# Mutating a minibinder against a Bradyrhizobium DMP19 protein

The target was the DNA mimic protein DMP19 C-terminal domain-containing protein from Bradyrhizobium.

Target sequence: MRNADPDAFINTAIEVGSRALRDGRGIGALDADQRLVYLISEAEVLCDMEGIDSFLDRYFPQWMEETASAFAEVGAAEIAVALRAIDADTIHEDPLLDRANDLITSRAGYGYEAVRQAVERRLTKRSP

Starting binder sequence: MLSVEEIKAEASRVYNEAKRLLKSGGSSEDDRRIEEALRRLEELYRELVAGYTSLPKERRVAEILEEKIEKLRRKLLN

All structures and changes in binding were computed predictions, and none was checked by experiment.

## Helices 1 and 3 around target Met49 and Glu50

I'd call the first mutant, N16H with L55E, neutral for predicted binding. In binder helix 1, Asn16 had only grazed target Glu50, whereas histidine lay against it and hydrogen-bonded to its backbone. In a binder loop, glutamate at position 55 lost leucine's faint contact with target Asn11. The starting design remained the current lead.

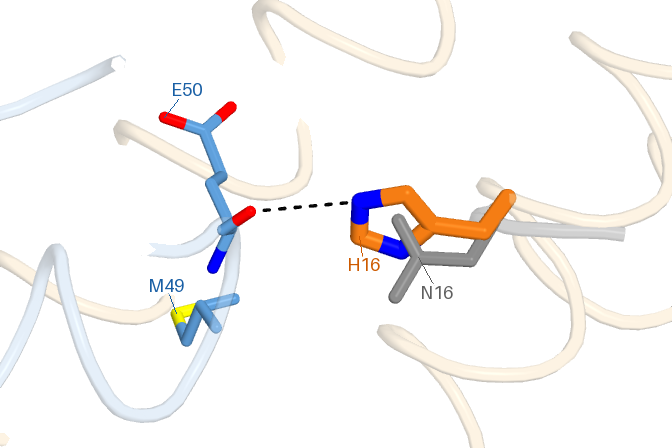
N16H beside target Met49 and Glu50, with the old side chain gray, the new one orange and target residues blue. These views use one predicted model apiece and draw its polar contacts as dashes; some don't hold up in repeat predictions, and the text doesn't count them.

When L65G and E67R were introduced, the predicted complex was far weaker. In binder helix 3, Leu65 had brushed target Met49, and Glu67 had formed a salt bridge with target Arg58. The mutant could not be placed reliably and was dropped. Glycine may have destabilized the helix, and arginine may have repelled Arg58.

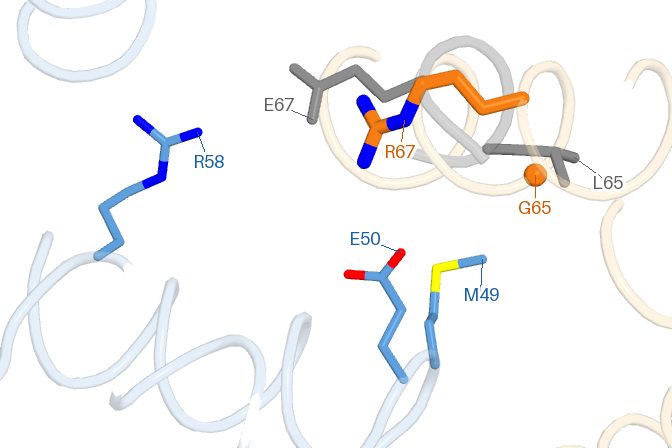
E67R and L65G with target Met49, Glu50 and Arg58.

When N16H and I64V were applied, contact with the target was predicted to strengthen. Binder His16 again bonded to the backbone of target Glu50, while the smaller Val64 kept isoleucine's contacts with target Leu46, Met49 and Glu50. Binder Leu65 settled against Met49, although Glu67 lost its salt bridge and Lys68 its backbone hydrogen bond to the target. Valine may have let the helix seat better, but neither mutation was tested alone. This mutant became the current lead.

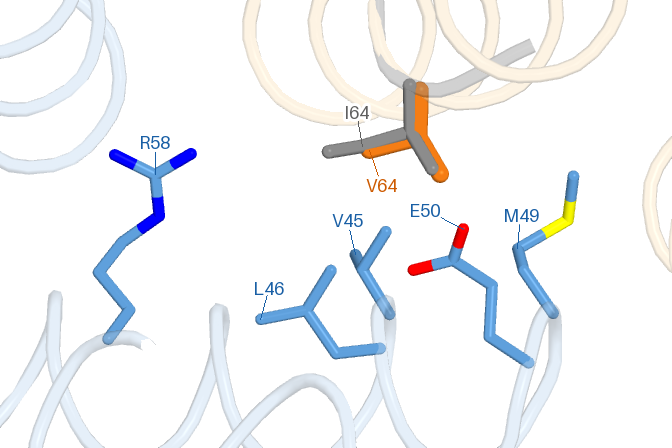
I64V among target Val45, Leu46, Met49 and Glu50.

## The charged rim and the start of helix 3

The predicted outcome of K8N with R60H was a greatly destabilized complex. Lys8, in binder helix 1, had rested on target Asp48 and Met49 and paired with the aspartate's charge; asparagine scarcely reached either. In helix 3, His60 touched target Glu42 and Val45, but offered Glu42 a hydrogen bond in place of arginine's salt bridge. Removing positive charges opposite these acids probably explained the loss, and the pair was discarded.

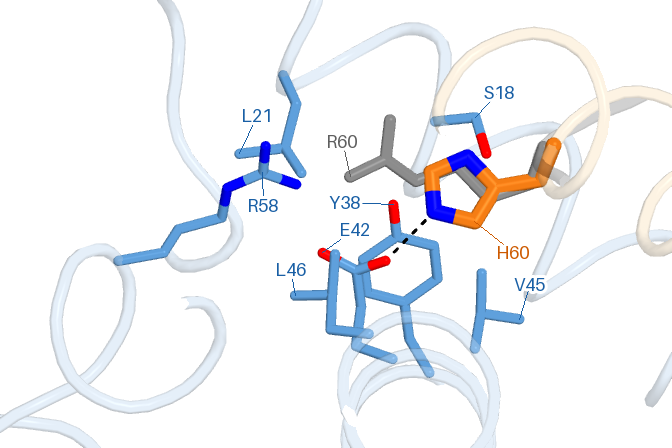
R60H near target Tyr38, Glu42, Val45 and Arg58.

I'd call R60Y with E63D a heavy loser for predicted binding. Binder Tyr60 hydrogen-bonded to target Glu42 and Arg58 but could not supply the salt bridge to Glu42. Binder Asp63 preserved glutamate's pairing with target Arg22, while Val64 lost contact with target Leu46. The new hydrogen bonds apparently did not make up for the missing charge or the shorter acid, so the current lead stood.

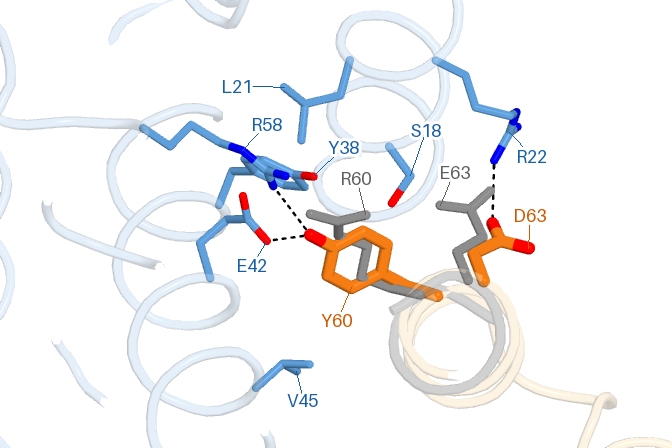
R60Y and E63D with target Arg22, Glu42 and Arg58.

When V61A and E63Y were introduced, the modelled complex was weaker. Val61, in binder helix 3, had covered target Val45 and Met49, but alanine reached only Met49. Tyr63 leaned on target Arg22 without a salt bridge, and binder Lys8 lost its own bridge to target Asp48. Both nonpolar contact and charge pairing had diminished, and neither mutation was kept.

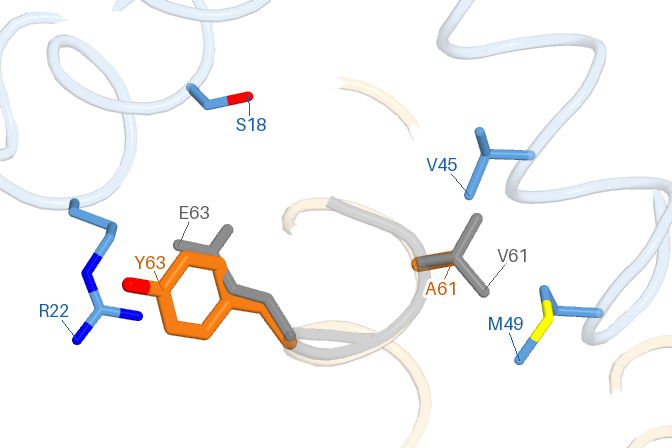
V61A and E63Y with target Arg22, Val45 and Met49.

With P56A and R60A applied, contact with the target was expected to weaken sharply. Pro56, at the start of binder helix 3, had nestled against target Asn11, Ile14 and Glu15, and Arg60 had paired with target Glu42. No dependable bound structure emerged. Alanine could not have maintained that salt bridge, but this rejected pair did not separate the two effects.

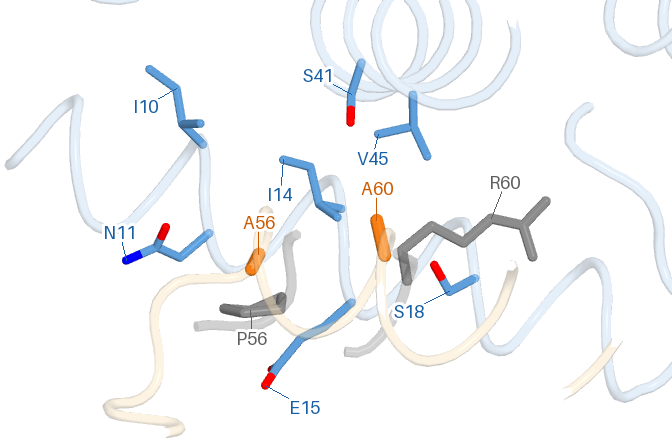
P56A and R60A with target Asn11, Ile14, Glu15 and Val45.

The computed outcome of K8M with E63Q was a much less stable complex. Binder Met8 retained lysine's packing against target Asp48 and Met49 but lacked its salt bridge. Binder Gln63 only skimmed target Ser18 and Arg22. Both replacements were similar in size to the originals, which suggested that charge mattered at one or both sites. The current lead was retained.

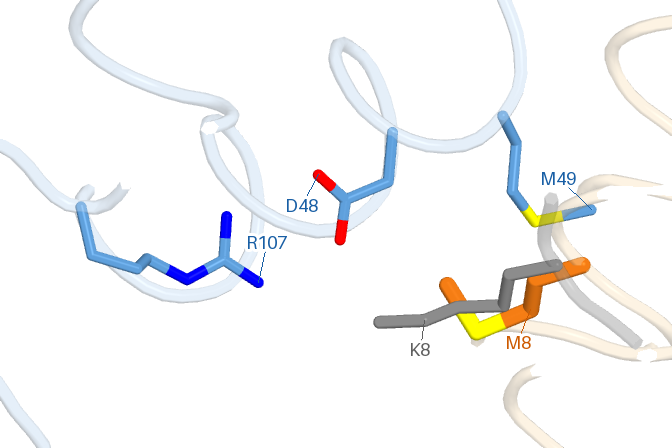
K8M beside target Asp48, Met49 and Arg107.

I'd call P56L with K57H a loser for predicted binding, by a wide margin. Binder Lys57, next to the proline, had stretched across target Ile14 and Val45 and formed a salt bridge with Glu44. The mutant's position on the target was uncertain, and it was set aside. Leucine may have crowded the proline's site, while the shorter, mostly neutral histidine was probably a poor substitute for lysine.

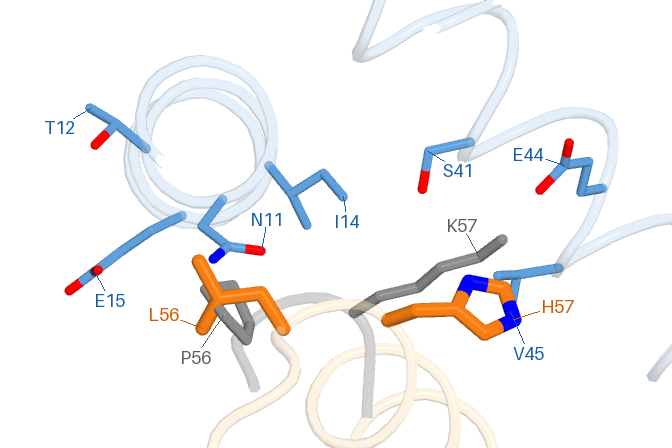
P56L and K57H with target Asn11, Ile14, Glu44 and Val45.

## The nonpolar patch at target Val45 and Met49

When K8Q and L65V were introduced, the predicted complex was much weaker. Binder Gln8 still touched target Met49 but no longer engaged Asp48. Binder Val65 hardly reached Met49, and Val61 also lost contact with it. A missing salt bridge and poorer burial of the methionine were both plausible causes, and the mutant was dropped.

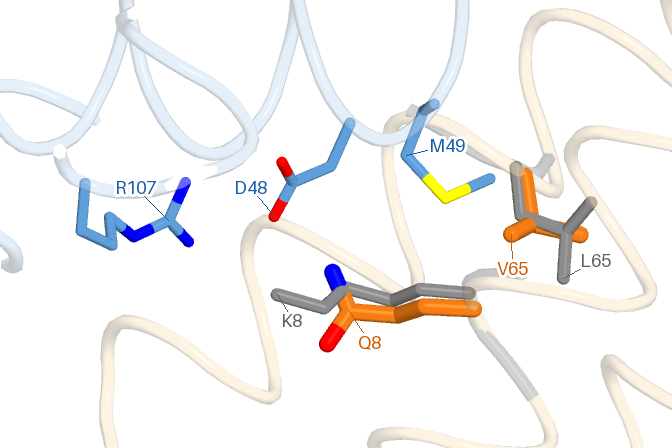
K8Q and L65V with target Asp48, Met49 and Arg107.

When L55M and V61I were applied, binding was predicted to persist about unchanged. Binder Met55 was as marginal to target Asn11 as leucine had been, and Ile61 covered target Val45 and Met49 as valine had. Binder Lys68 traded its salt bridge with target Glu50 for a hydrogen bond to the Met49 backbone, and Leu65 slipped off Met49. These conservative mutations were tolerated but not adopted.

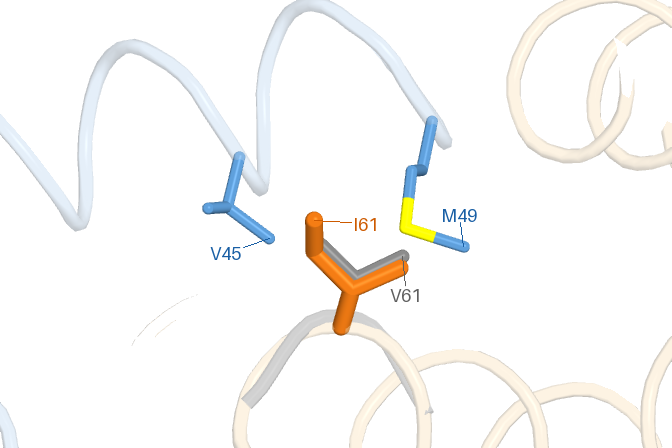
V61I against target Val45 and Met49.

The predicted outcome of V61W with V64M was severe destabilization of the complex. Together the binder's two valines had covered target Val45, Leu46, Met49 and Glu50. The larger side chains gave no trustworthy bound arrangement, perhaps because they held the helix away from this closely fitted patch. Both valines stayed.

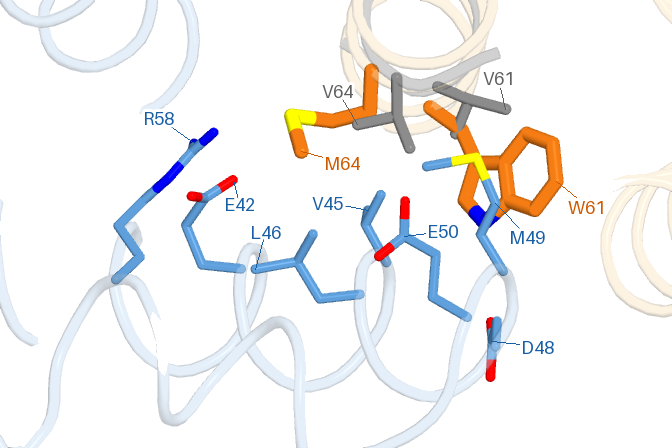
V64M and V61W with target Val45, Leu46, Met49 and Glu50.

## The salt bridges along helix 3

I'd call R59K with E63N a loser for predicted binding. Binder Arg59 had paired with target Glu15, but lysine made no lasting contact despite its matching charge. Binder Asn63 barely reached target Arg22, and Leu65 lost its packing on target Met49. The shorter side chains, one now uncharged, seemed unable to hold this edge of the interface and were not kept.

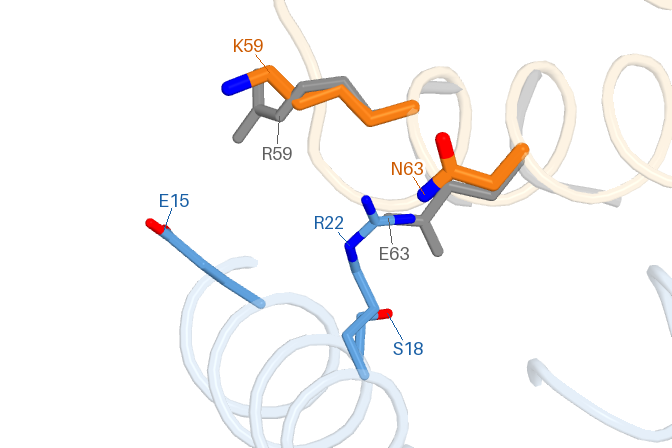
E63N and R59K with target Glu15, Ser18 and Arg22.

When A11V and R60K were introduced, the modelled complex was far weaker. Position 11 in binder helix 1 only grazed target Met49 with either side chain. Binder Lys60 kept the salt bridge to target Glu42 and added contacts with Tyr38 and Val45, while binder Lys68 replaced Leu65 against Met49. The contacts did not explain so large a loss. The current lead stood.

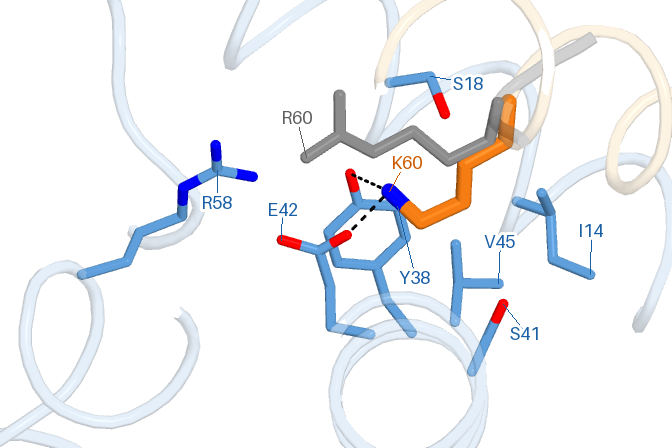
R60K among target Tyr38, Glu42, Val45 and Arg58.

With K57E and E63A applied, contact with the target was expected to weaken greatly. Binder Glu57 lost lysine's packing and its salt bridge to target Glu44, and put a negative charge near target Asp48. Binder Ala63 let go of target Arg22. Binder Glu67 regained its bridge to target Arg58, apparently too little to offset the losses and likely repulsion, and the mutant was rejected.

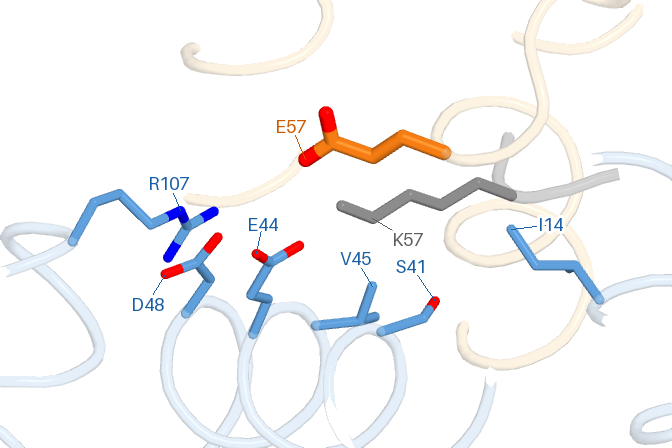
K57E near target Ile14, Glu44, Val45 and Asp48.

The computed outcome of H16Q with K57A was a less stable complex. Binder Gln16 preserved the hydrogen bond to the backbone of target Glu50 but not histidine's packing. Binder Ala57 kept only a trace of contact with target Ile14, giving up Val45 and Glu44, and Leu65 withdrew from target Met49. Either mutation could have contributed, and neither was carried forward.

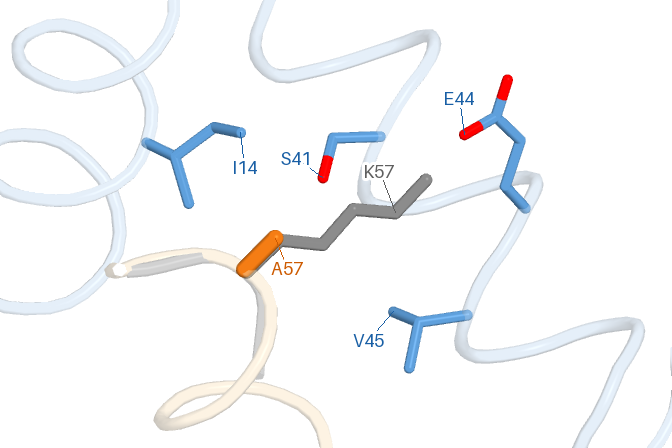
K57A with target Ile14, Ser41, Glu44 and Val45.

## Helix 3 from target Asn11 to Glu50

I'd call Y15V with P56M a heavy loser for predicted binding. Tyr15, in binder helix 1, had made no consistent target contact, whereas Pro56 had fitted against target Asn11, Ile14 and Glu15. No reliable complex was obtained, and the mutant was discarded. Methionine, like leucine earlier, may have been too large at position 56, or losing tyrosine may have disturbed the binder's own packing.

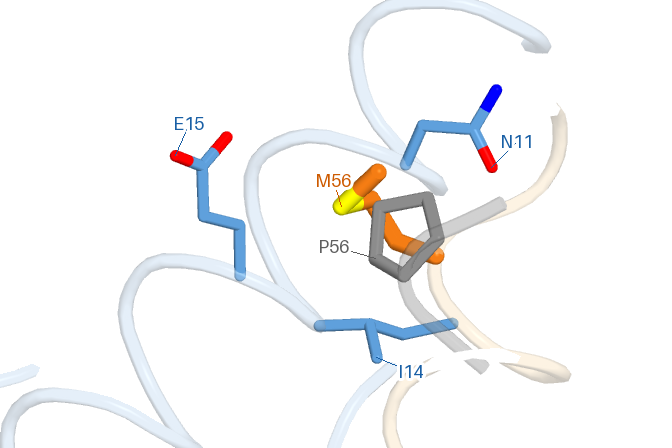
P56M beside target Asn11, Ile14 and Glu15.

When P56A and K68S were introduced, the predicted complex was tighter. Binder Ala56 kept proline's packing and added a backbone hydrogen bond to target Asn11, plausibly through the amide hydrogen that proline lacks. Farther along helix 3, Ser68 hydrogen-bonded to target Glu50, while binder Lys71 took over the salt bridge and Tyr15 came against the same glutamate. Binder Ser12 also bonded to the backbone of target Asp48. This mutant became the current lead. It cast suspicion on R60A in the earlier pairing with P56A, without establishing which mutation helped here.

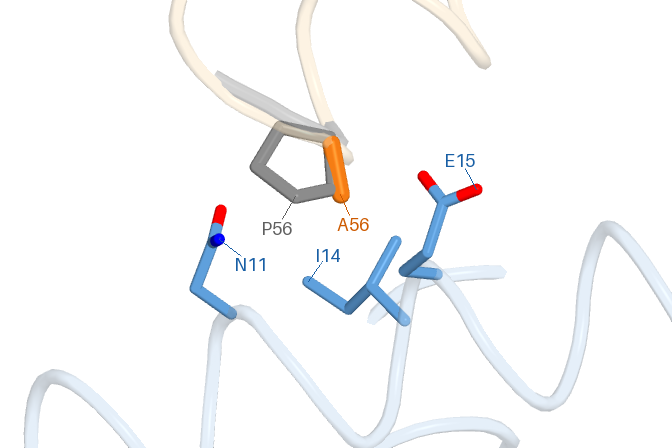
P56A beside target Asn11, Ile14 and Glu15.

When L55Q and R60W were applied, contact with the target was predicted to weaken drastically. Binder Leu55 had only brushed target Asn11, but Arg60 had held target Glu42 in a salt bridge. The mutant had no convincing placement and was not kept. Bulky, uncharged tryptophan seemed the likelier cause, since mutants with other replacements at position 55 had been tolerated.

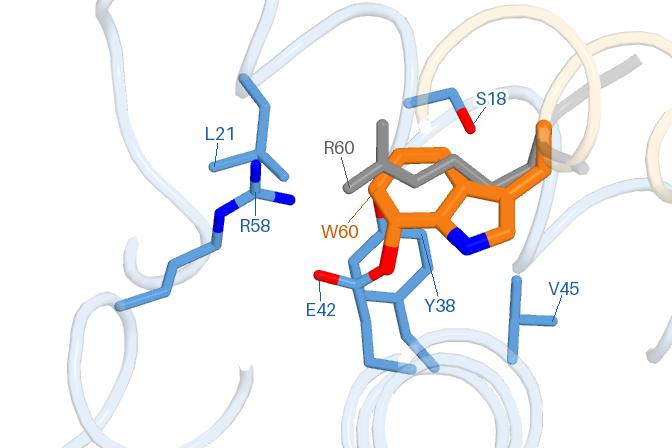
R60W near target Tyr38, Glu42, Val45 and Arg58.

## The interface as a whole

The best design carried N16H, P56A, I64V and K68S. Its predicted binding was far better than that of the starting design, and its interface was modelled with confidence.

Final binder sequence: MLSVEEIKAEASRVYHEAKRLLKSGGSSEDDRRIEEALRRLEELYRELVAGYTSLAKERRVAEVLEESIEKLRRKLLN

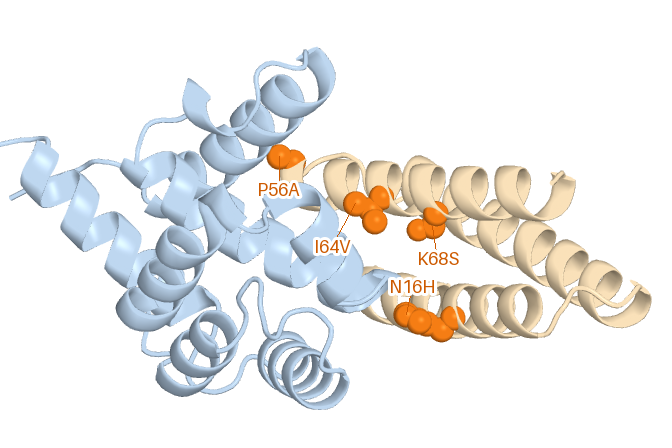
The final complex, with the target pale blue, the binder pale orange and the mutated side chains as orange spheres.

The predictions favored modest nonpolar side chains over target Val45, Leu46 and Met49: valine or isoleucine at binder position 61, valine at 64 and leucine at 65. Around that patch they favored long, complementary charges, with binder Lys8 facing target Asp48, Lys57 facing Glu44, Arg59 facing Glu15, Arg60 facing Glu42 and Glu63 facing Arg22. Every mutant that altered one of these charged residues fared worse, even one with lysine at 60, although mutations always came in pairs.

At the edges, the predictions favored a small residue with a free backbone amide at binder position 56, beside target Asn11, and the hydrogen-bonding His16 and Ser68 beside target Glu50. They argued against bulky replacements at binder positions 56, 61 and 64, against shrinking 61 or 65, and against shortening, neutralizing or reversing the five charged residues around the patch.